# Fitting a nanobody to a bacterial DUF1883 protein

Our target is a bacterial DUF1883 domain-containing protein, and the sequence we have may be just one domain of it.

Here is the target: MDFKHYDLGTVAGGSVVEVTLSGSAANVRLMDRSNLDGFSAGRGHRYVGGLAKRSPVRLEVPRSGPWHVTIDMDGLSGTVRSGVRVIRN

The site is a patch of strands and neighbouring loops, mixing charged, aromatic and aliphatic side chains. Facing it is a nanobody of 120 residues.

Here is the starting design: QVQLVESGGGLVQAGGSLRLSCAASGSTLSIIRWGWYRQAPGKQRELVAAITSGGTTTYGDFVKGRFTISRGNAKNTVYLQMNSLSVEDTAVYYCAADVKVNRPFSESYWGQGTQVTVSS

Here is the predicted structure of the unmutated complex.
Amino acid sequence: MDFKHYDLGTVAGGSVVEVTLSGSAANVRLMDRSNLDGFSAGRGHRYVGGLAKRSPVRLEVPRSGPWHVTIDMDGLSGTVRSGVRVIRN
Amino acid sequence: QVQLVESGGGLVQAGGSLRLSCAASGSTLSIIRWGWYRQAPGKQRELVAAITSGGTTTYGDFVKGRFTISRGNAKNTVYLQMNSLSVEDTAVYYCAADVKVNRPFSESYWGQGTQVTVSS
Repeated sequence: MDFKHYDLGTVAGGSVVEVTLSGSAANVRLMDRSNLDGFSAGRGHRYVGGLAKRSPVRLEVPRSGPWHVTIDMDGLSGTVRSGVRVIRN
Repeated sequence: QVQLVESGGGLVQAGGSLRLSCAASGSTLSIIRWGWYRQAPGKQRELVAAITSGGTTTYGDFVKGRFTISRGNAKNTVYLQMNSLSVEDTAVYYCAADVKVNRPFSESYWGQGTQVTVSS
């Protein structure tokens, strides 16, 4: 499955990840590295987010550590352009 | 936690039909999207069909109206009715579900898969 990946590096817990979408709805997931590996391999994974029909999408980082955002169109149609930024407290 | 078990796979002649079932155990009130994927040898896993808790269905383009996903609302089961099968439908079929867990998290669960083989 094709997806766009943003490596956010280390992010403080309580920070907000803001995802901007232009175009269609998209699946937006915030994951740590182990869950990103599961997602990439088509295995079980835990994530924050899901189907996003509105922009911007704001996701709270649950704990300090390295975090990743993925964006995909699985089960959806159209095209999407995306941007990601971290809003630090 | 949710566990998913597929059944109903097997060998069928081209033009035939099969009905796959996926039974879920655990808290099924939290399932937000439930569906079927397939993977043939040497190919990427692809969406076959999905149904949301609100009843919205989505199908892969290759389905072309031949398959129907449905959910027993009083049961922890999702079904895939597959008609007009062809050799290109030969694959392992996996049940998958997205579930709300402890806020703010969701989790994706996968079954072990059931083999569907279509003979010419």

Numbering runs sequentially along each chain, with no antibody scheme applied. Every structure here is modelled and every effect on binding is computed, not measured.

At the start, the binder's CDR3 lies along a target strand, with its Ser106 and Ser108 hydrogen-bonded, backbone to backbone, to target Tyr47 and His45. Binder Glu107 forms a salt bridge with target Arg46, and CDR2 and framework residues meet the nearby target loops. We compare each step with the best design so far, which I call the reference.

## The CDR3 loop and the strand beside it

We begin with P104L, and predicted binding is improved. The binder's proline rests against target Val48, whereas the leucine lies against Glu60 and Pro62. Other contacts appear as well: binder Asp98 hydrogen-bonds to target Tyr47, binder Phe105 meets that same tyrosine, and binder Arg103 forms a salt bridge with target Glu60. Proline restricts the backbone, so replacing it may let the whole loop settle differently. This design becomes the reference.

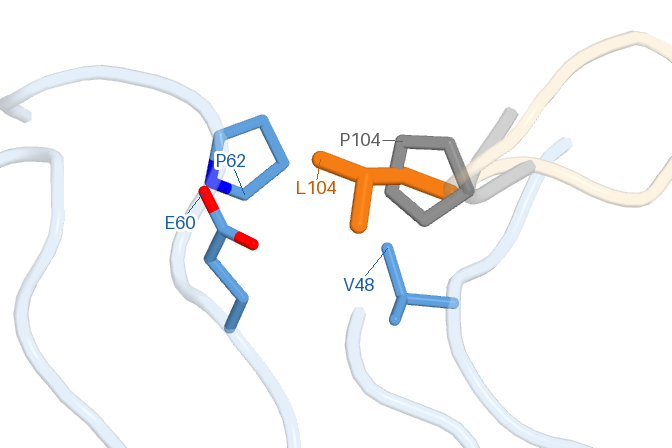
P104L near target Val48, Glu60 and Pro62, with the old side chain in gray, the new one in orange and target residues in blue. Only one of the repeated predictions is pictured each time, with dashes for its possible hydrogen bonds; the text follows the consensus of the predictions, so the two can differ.

Next comes S106Y, which underperforms in silico. Like serine, the tyrosine touches target Tyr47 and keeps the backbone hydrogen bond to it, and it also reaches Gly49. Elsewhere, though, binder Thr58 leaves target Gly75, binder Asp98 loses its hydrogen bond to Tyr47, and binder Ser108 keeps its backbone pairing with target His45 but loses its other hydrogen bonding there. Making room for the ring may shift the binder. We keep serine.

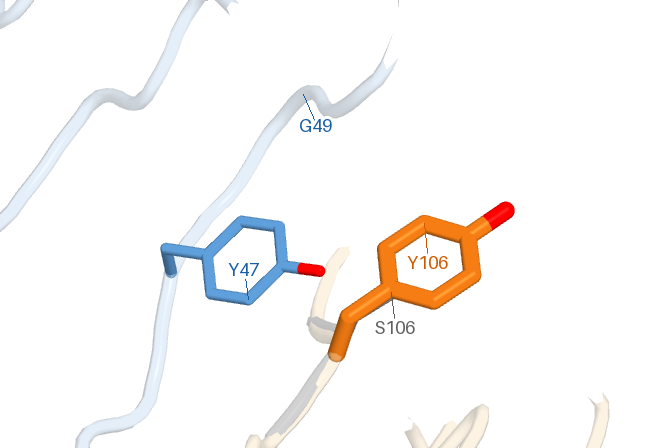
S106Y beside target Tyr47 and Gly49.

The following step combines D98E and R103G, and predicted binding is sharply reduced. Glutamate at binder position 98 retains the hydrogen bond to target Tyr47 and adds a salt bridge to target Arg29. Glycine at 103 gives up the salt bridge to target Glu60 and makes no lasting contact. One ion pair apparently cannot stand in for the other, although this step alone cannot divide the loss between the mutations. Neither is kept.

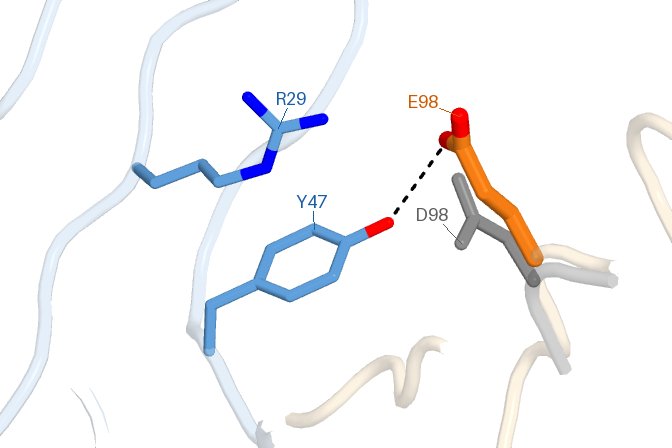
D98E with target Arg29 and Tyr47.

With F105E, predicted binding is essentially unchanged. The binder's phenylalanine lies against target Arg46, Tyr47, Val48 and Pro62. Glutamate keeps all but Val48 and forms a salt bridge with target Arg63. Meanwhile binder Val101 settles against Arg46, and binder Ser108 loses a hydrogen bond to target His45. Gains and losses may roughly cancel, and the reference stays as it is.

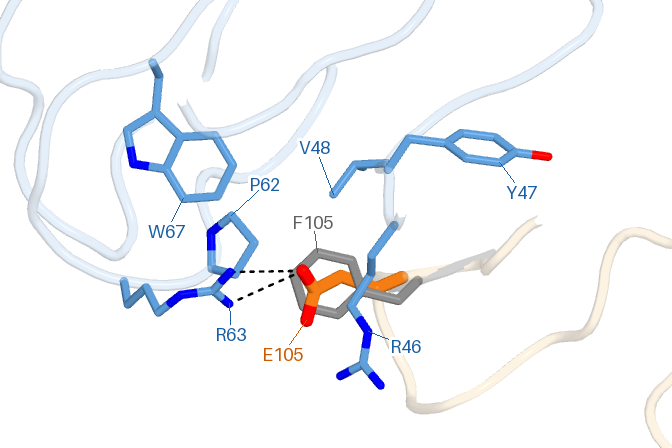
F105E among target Arg46, Tyr47, Val48, Pro62, Arg63 and Trp67.

Now take S108K, which is predicted to be advantageous. The lysine preserves the backbone pairing with target His45 and still leans on that residue. But it loses serine's additional hydrogen bond there, and it brings a positive charge close to the target's positive Arg29. You would normally count both against it, so the contacts do not explain the gain. Lys108 joins Leu104 in the reference.

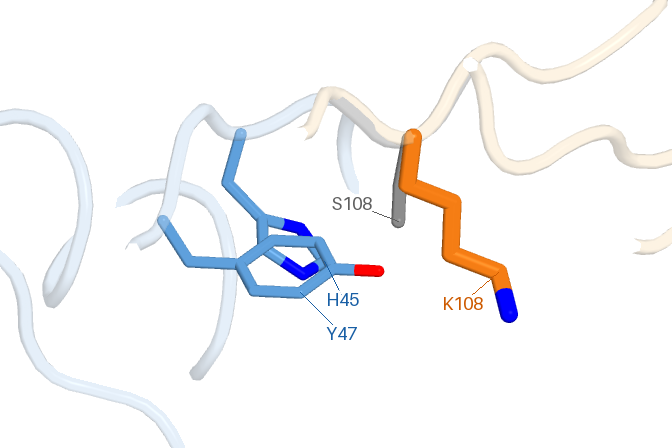
S108K next to target His45 and Tyr47.

## Around target Arg46 and Tyr47

V101Q leaves predicted binding about where it was. The binder's valine only grazes target Arg46, and glutamine finds no consistent partner. There seems to be little to lose here, and the polar amide adds nothing we can see. Valine stays.

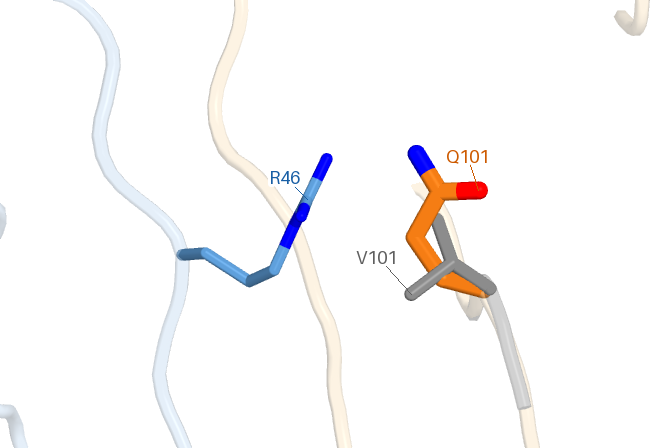
V101Q and target Arg46.

Our next mutation, E107D, is predicted to be tolerated, with no real gain. Aspartate is shorter than glutamate by a methylene group, yet it still sits against target Arg46 and still forms the salt bridge. A long, flexible arginine can plausibly accommodate either length. The reference retains glutamate.

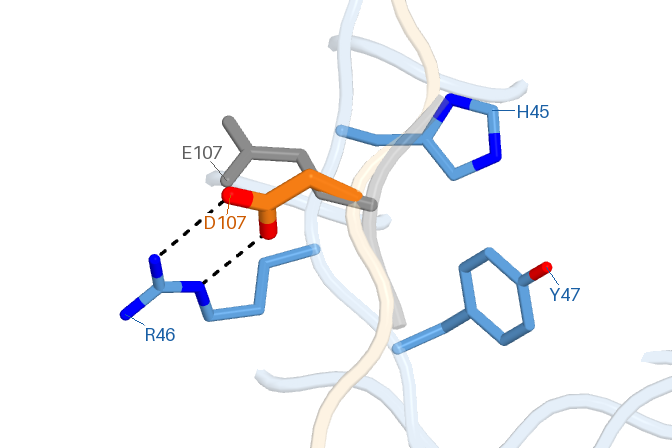
E107D alongside target His45, Arg46 and Tyr47.

What about S106T? In silico, it performs on a par with the reference. Threonine makes the same backbone hydrogen bond and the same packing contact with target Tyr47 as serine does. Its extra methyl group appears to fit without contributing much, and the mutation is not carried forward.

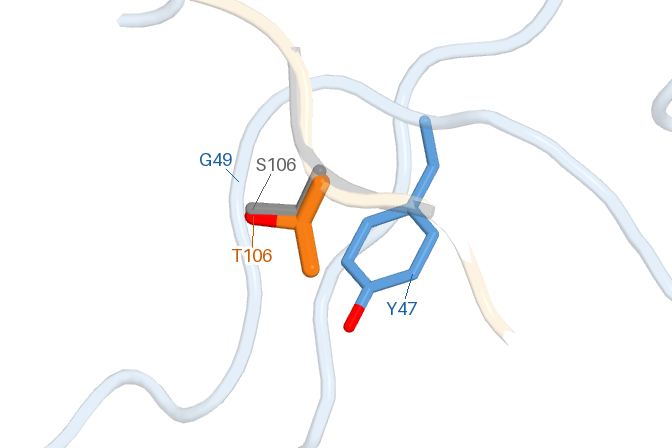
S106T with target Tyr47 and Gly49.

## Target Glu60 and Tyr47

Here is R103G on its own, and it is predicted to be damaging. The salt bridge to target Glu60 disappears, and a new contact between binder Leu104 and target Val48 does not make up for it. That suggests the charge pair matters, though glycine may also loosen the loop. The drop is smaller than when D98E came along too, which hints that D98E has a cost of its own, but the reference has changed in between. Arg103 remains.

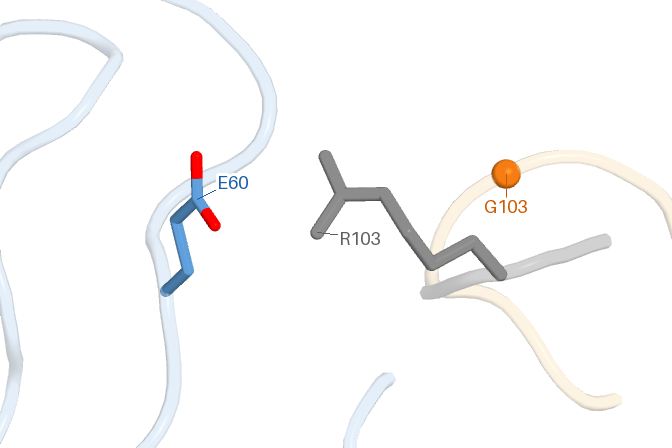
R103G opposite target Glu60.

With S106W, the design underperforms in silico by a wide margin. Tryptophan keeps serine's backbone bond and packing with target Tyr47. Farther away, binder Tyr37 loses its hydrogen bond to target Asp74, and binder Lys108 is no longer close to target Arg29. Put the variants together: serine and threonine suit this position, while tyrosine and tryptophan do not. My inference is that bulk in this paired stretch disturbs how the rest of the binder sits. We stay with serine.

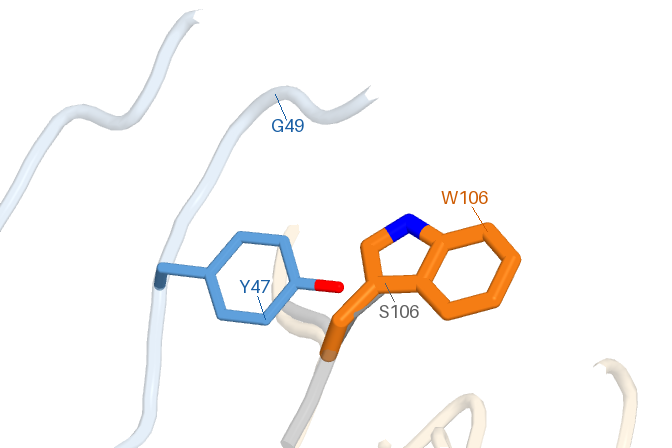
S106W near target Tyr47 and Gly49.

Then we have D98F, and predicted binding is greatly reduced. The binder's aspartate hydrogen-bonds to target Tyr47. Phenylalanine has no polar side-chain group to do that, and its ring hardly brushes the tyrosine. Placing aromatic residues near each other does not guarantee that they stack, and here a useful polar contact seems to be traded for almost nothing. Asp98 is retained.

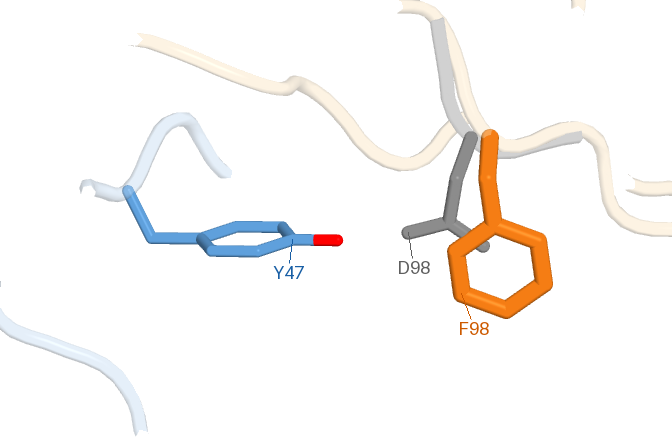
D98F beside target Tyr47.

## The surface between target Arg46 and Pro62

F105E comes up again, now on the reference carrying Lys108, and predicted binding is once more about unchanged. As before, glutamate lets go of target Val48, stays against Arg46, Tyr47 and Pro62, and pairs with Arg63. This time the binder's framework Leu47 gains contact with target Gly75, while its Tyr37 loses the hydrogen bond to target Asp74. The exchange looks even in both backgrounds, and we keep phenylalanine.

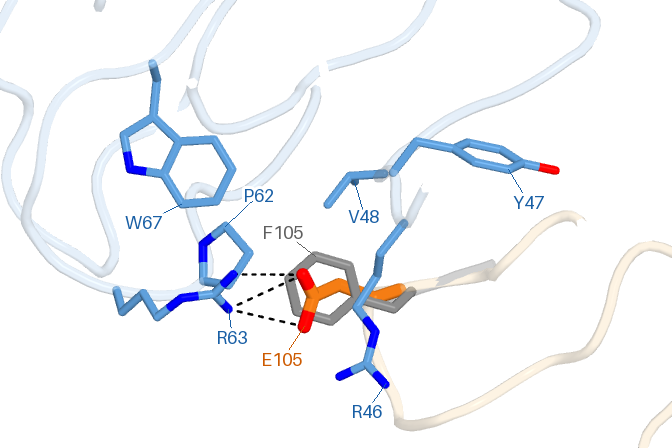
F105E surrounded by target Arg46, Tyr47, Val48, Pro62, Arg63 and Trp67.

E107S is predicted to be tolerated, coming out level with the reference. Glutamate's salt bridge and packing with target Arg46 give way to a hydrogen bond from serine. So a negative charge appears dispensable at binder position 107, at least when a polar link to the arginine survives. The reference does not change.

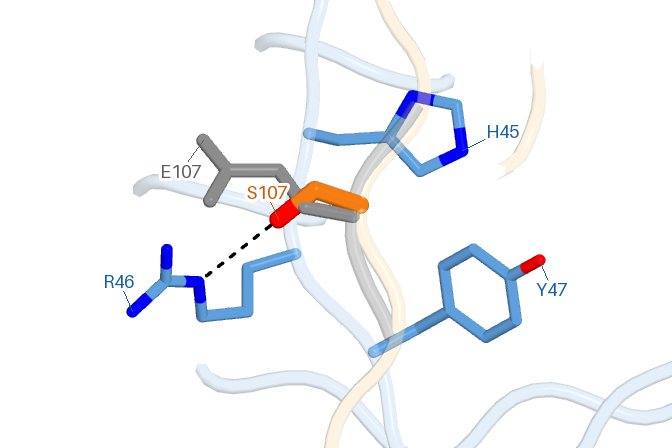
E107S with target His45, Arg46 and Tyr47.

F105W, in turn, makes little difference to predicted binding. Tryptophan covers target Arg46, Tyr47, Val48 and Pro62 just as phenylalanine does, and extends to Trp67. Compare that with the same side chain next door at binder position 106. There seems to be room for it at 105, but the added contact brings no clear benefit, and it is not adopted.

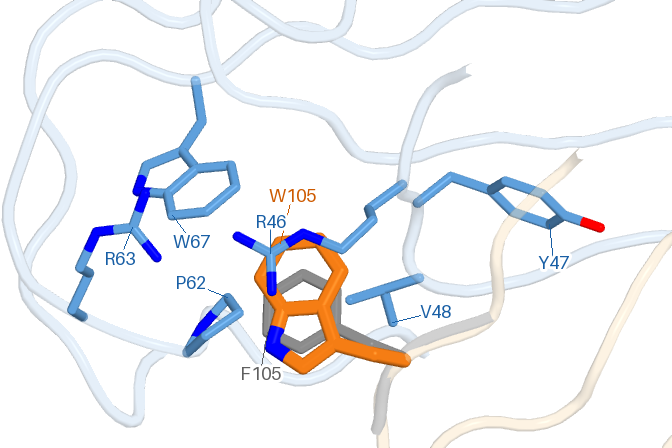
F105W facing target Arg46, Tyr47, Val48, Pro62, Arg63 and Trp67.

When the mutation is F105I, predicted binding again holds roughly steady. The smaller isoleucine still touches target Arg46 and Pro62 but no longer reaches Tyr47 or Val48. Every side chain tried here keeps Arg46 and Pro62, so that shared contact may be all the position needs. Phenylalanine stays in the reference.

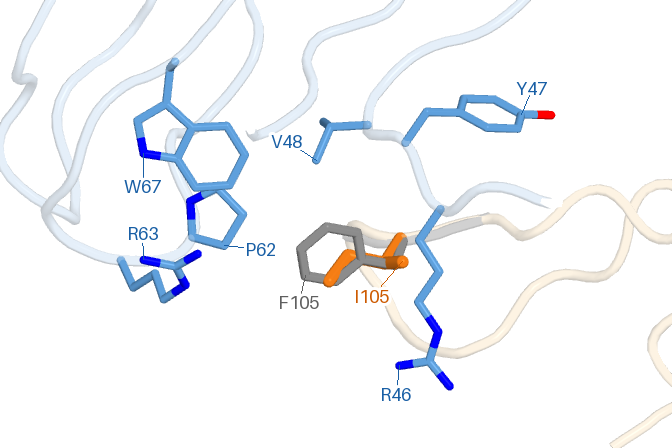
F105I amid target Arg46, Tyr47, Val48, Pro62, Arg63 and Trp67.

Now T28N in CDR1 arrives together with V101L in CDR3, and the pair outperforms the reference in silico. Neither threonine nor asparagine at 28 makes sustained contact with the target. At 101, leucine rests against target Arg46, which valine only skims. Binder Arg33 also gains a salt bridge to target Asp74, and binder Arg45 settles against target Gly42.

Leucine reaches farther than valine and is less polar than glutamine, which could suit the hydrocarbon part of the target's arginine. But neither mutation is tested alone, so we cannot give either the credit. Both are carried forward.

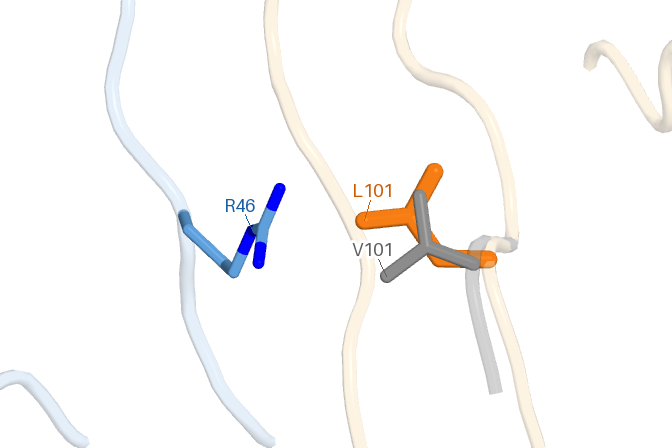
V101L next to target Arg46.

## The interface as a whole

That gives us the best design overall, carrying T28N, V101L, P104L and S108K. Its predicted binding is greatly improved over the start, and the interface is modelled with confidence.

Here is its sequence: QVQLVESGGGLVQAGGSLRLSCAASGSNLSIIRWGWYRQAPGKQRELVAAITSGGTTTYGDFVKGRFTISRGNAKNTVYLQMNSLSVEDTAVYYCAADVKLNRLFSEKYWGQGTQVTVSS

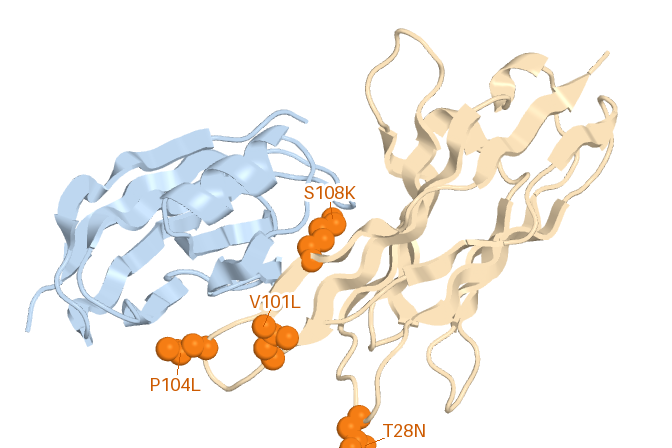
The whole final complex, with the target in pale blue, the binder in pale orange and side chains that differ from the start as orange spheres.

So what does this target want from a binder? The predictions favor a CDR3 that pairs its backbone with target His45 and Tyr47 through binder positions 108 and 106. Position 106 does best with a small side chain, serine or threonine, and at 108 lysine is preferred to serine for reasons the contacts leave open. Around that pairing, they favor the binder's Asp98 as a short polar partner for Tyr47, its Arg103 as a positive partner for target Glu60, and its Leu104 against target Glu60 and Pro62. Binder Leu101 against target Arg46 is favored in company with Asn28.

Binder positions 105 and 107 are more forgiving. The former accepts aromatic, aliphatic or acidic side chains, and the latter accepts an acid or serine. Beyond CDR3, binder Arg33, Tyr37 and Thr58 meet the target loop at Asp74 and Gly75, while binder Arg45 and Trp110 meet target Gly42 and Arg43, though no step tests those binder residues.

What the predictions advise against is a bulky aromatic ring at binder position 106, a phenylalanine in place of the hydrogen-bonding Asp98, and the loss of Arg103 to glycine, with or without glutamate at 98.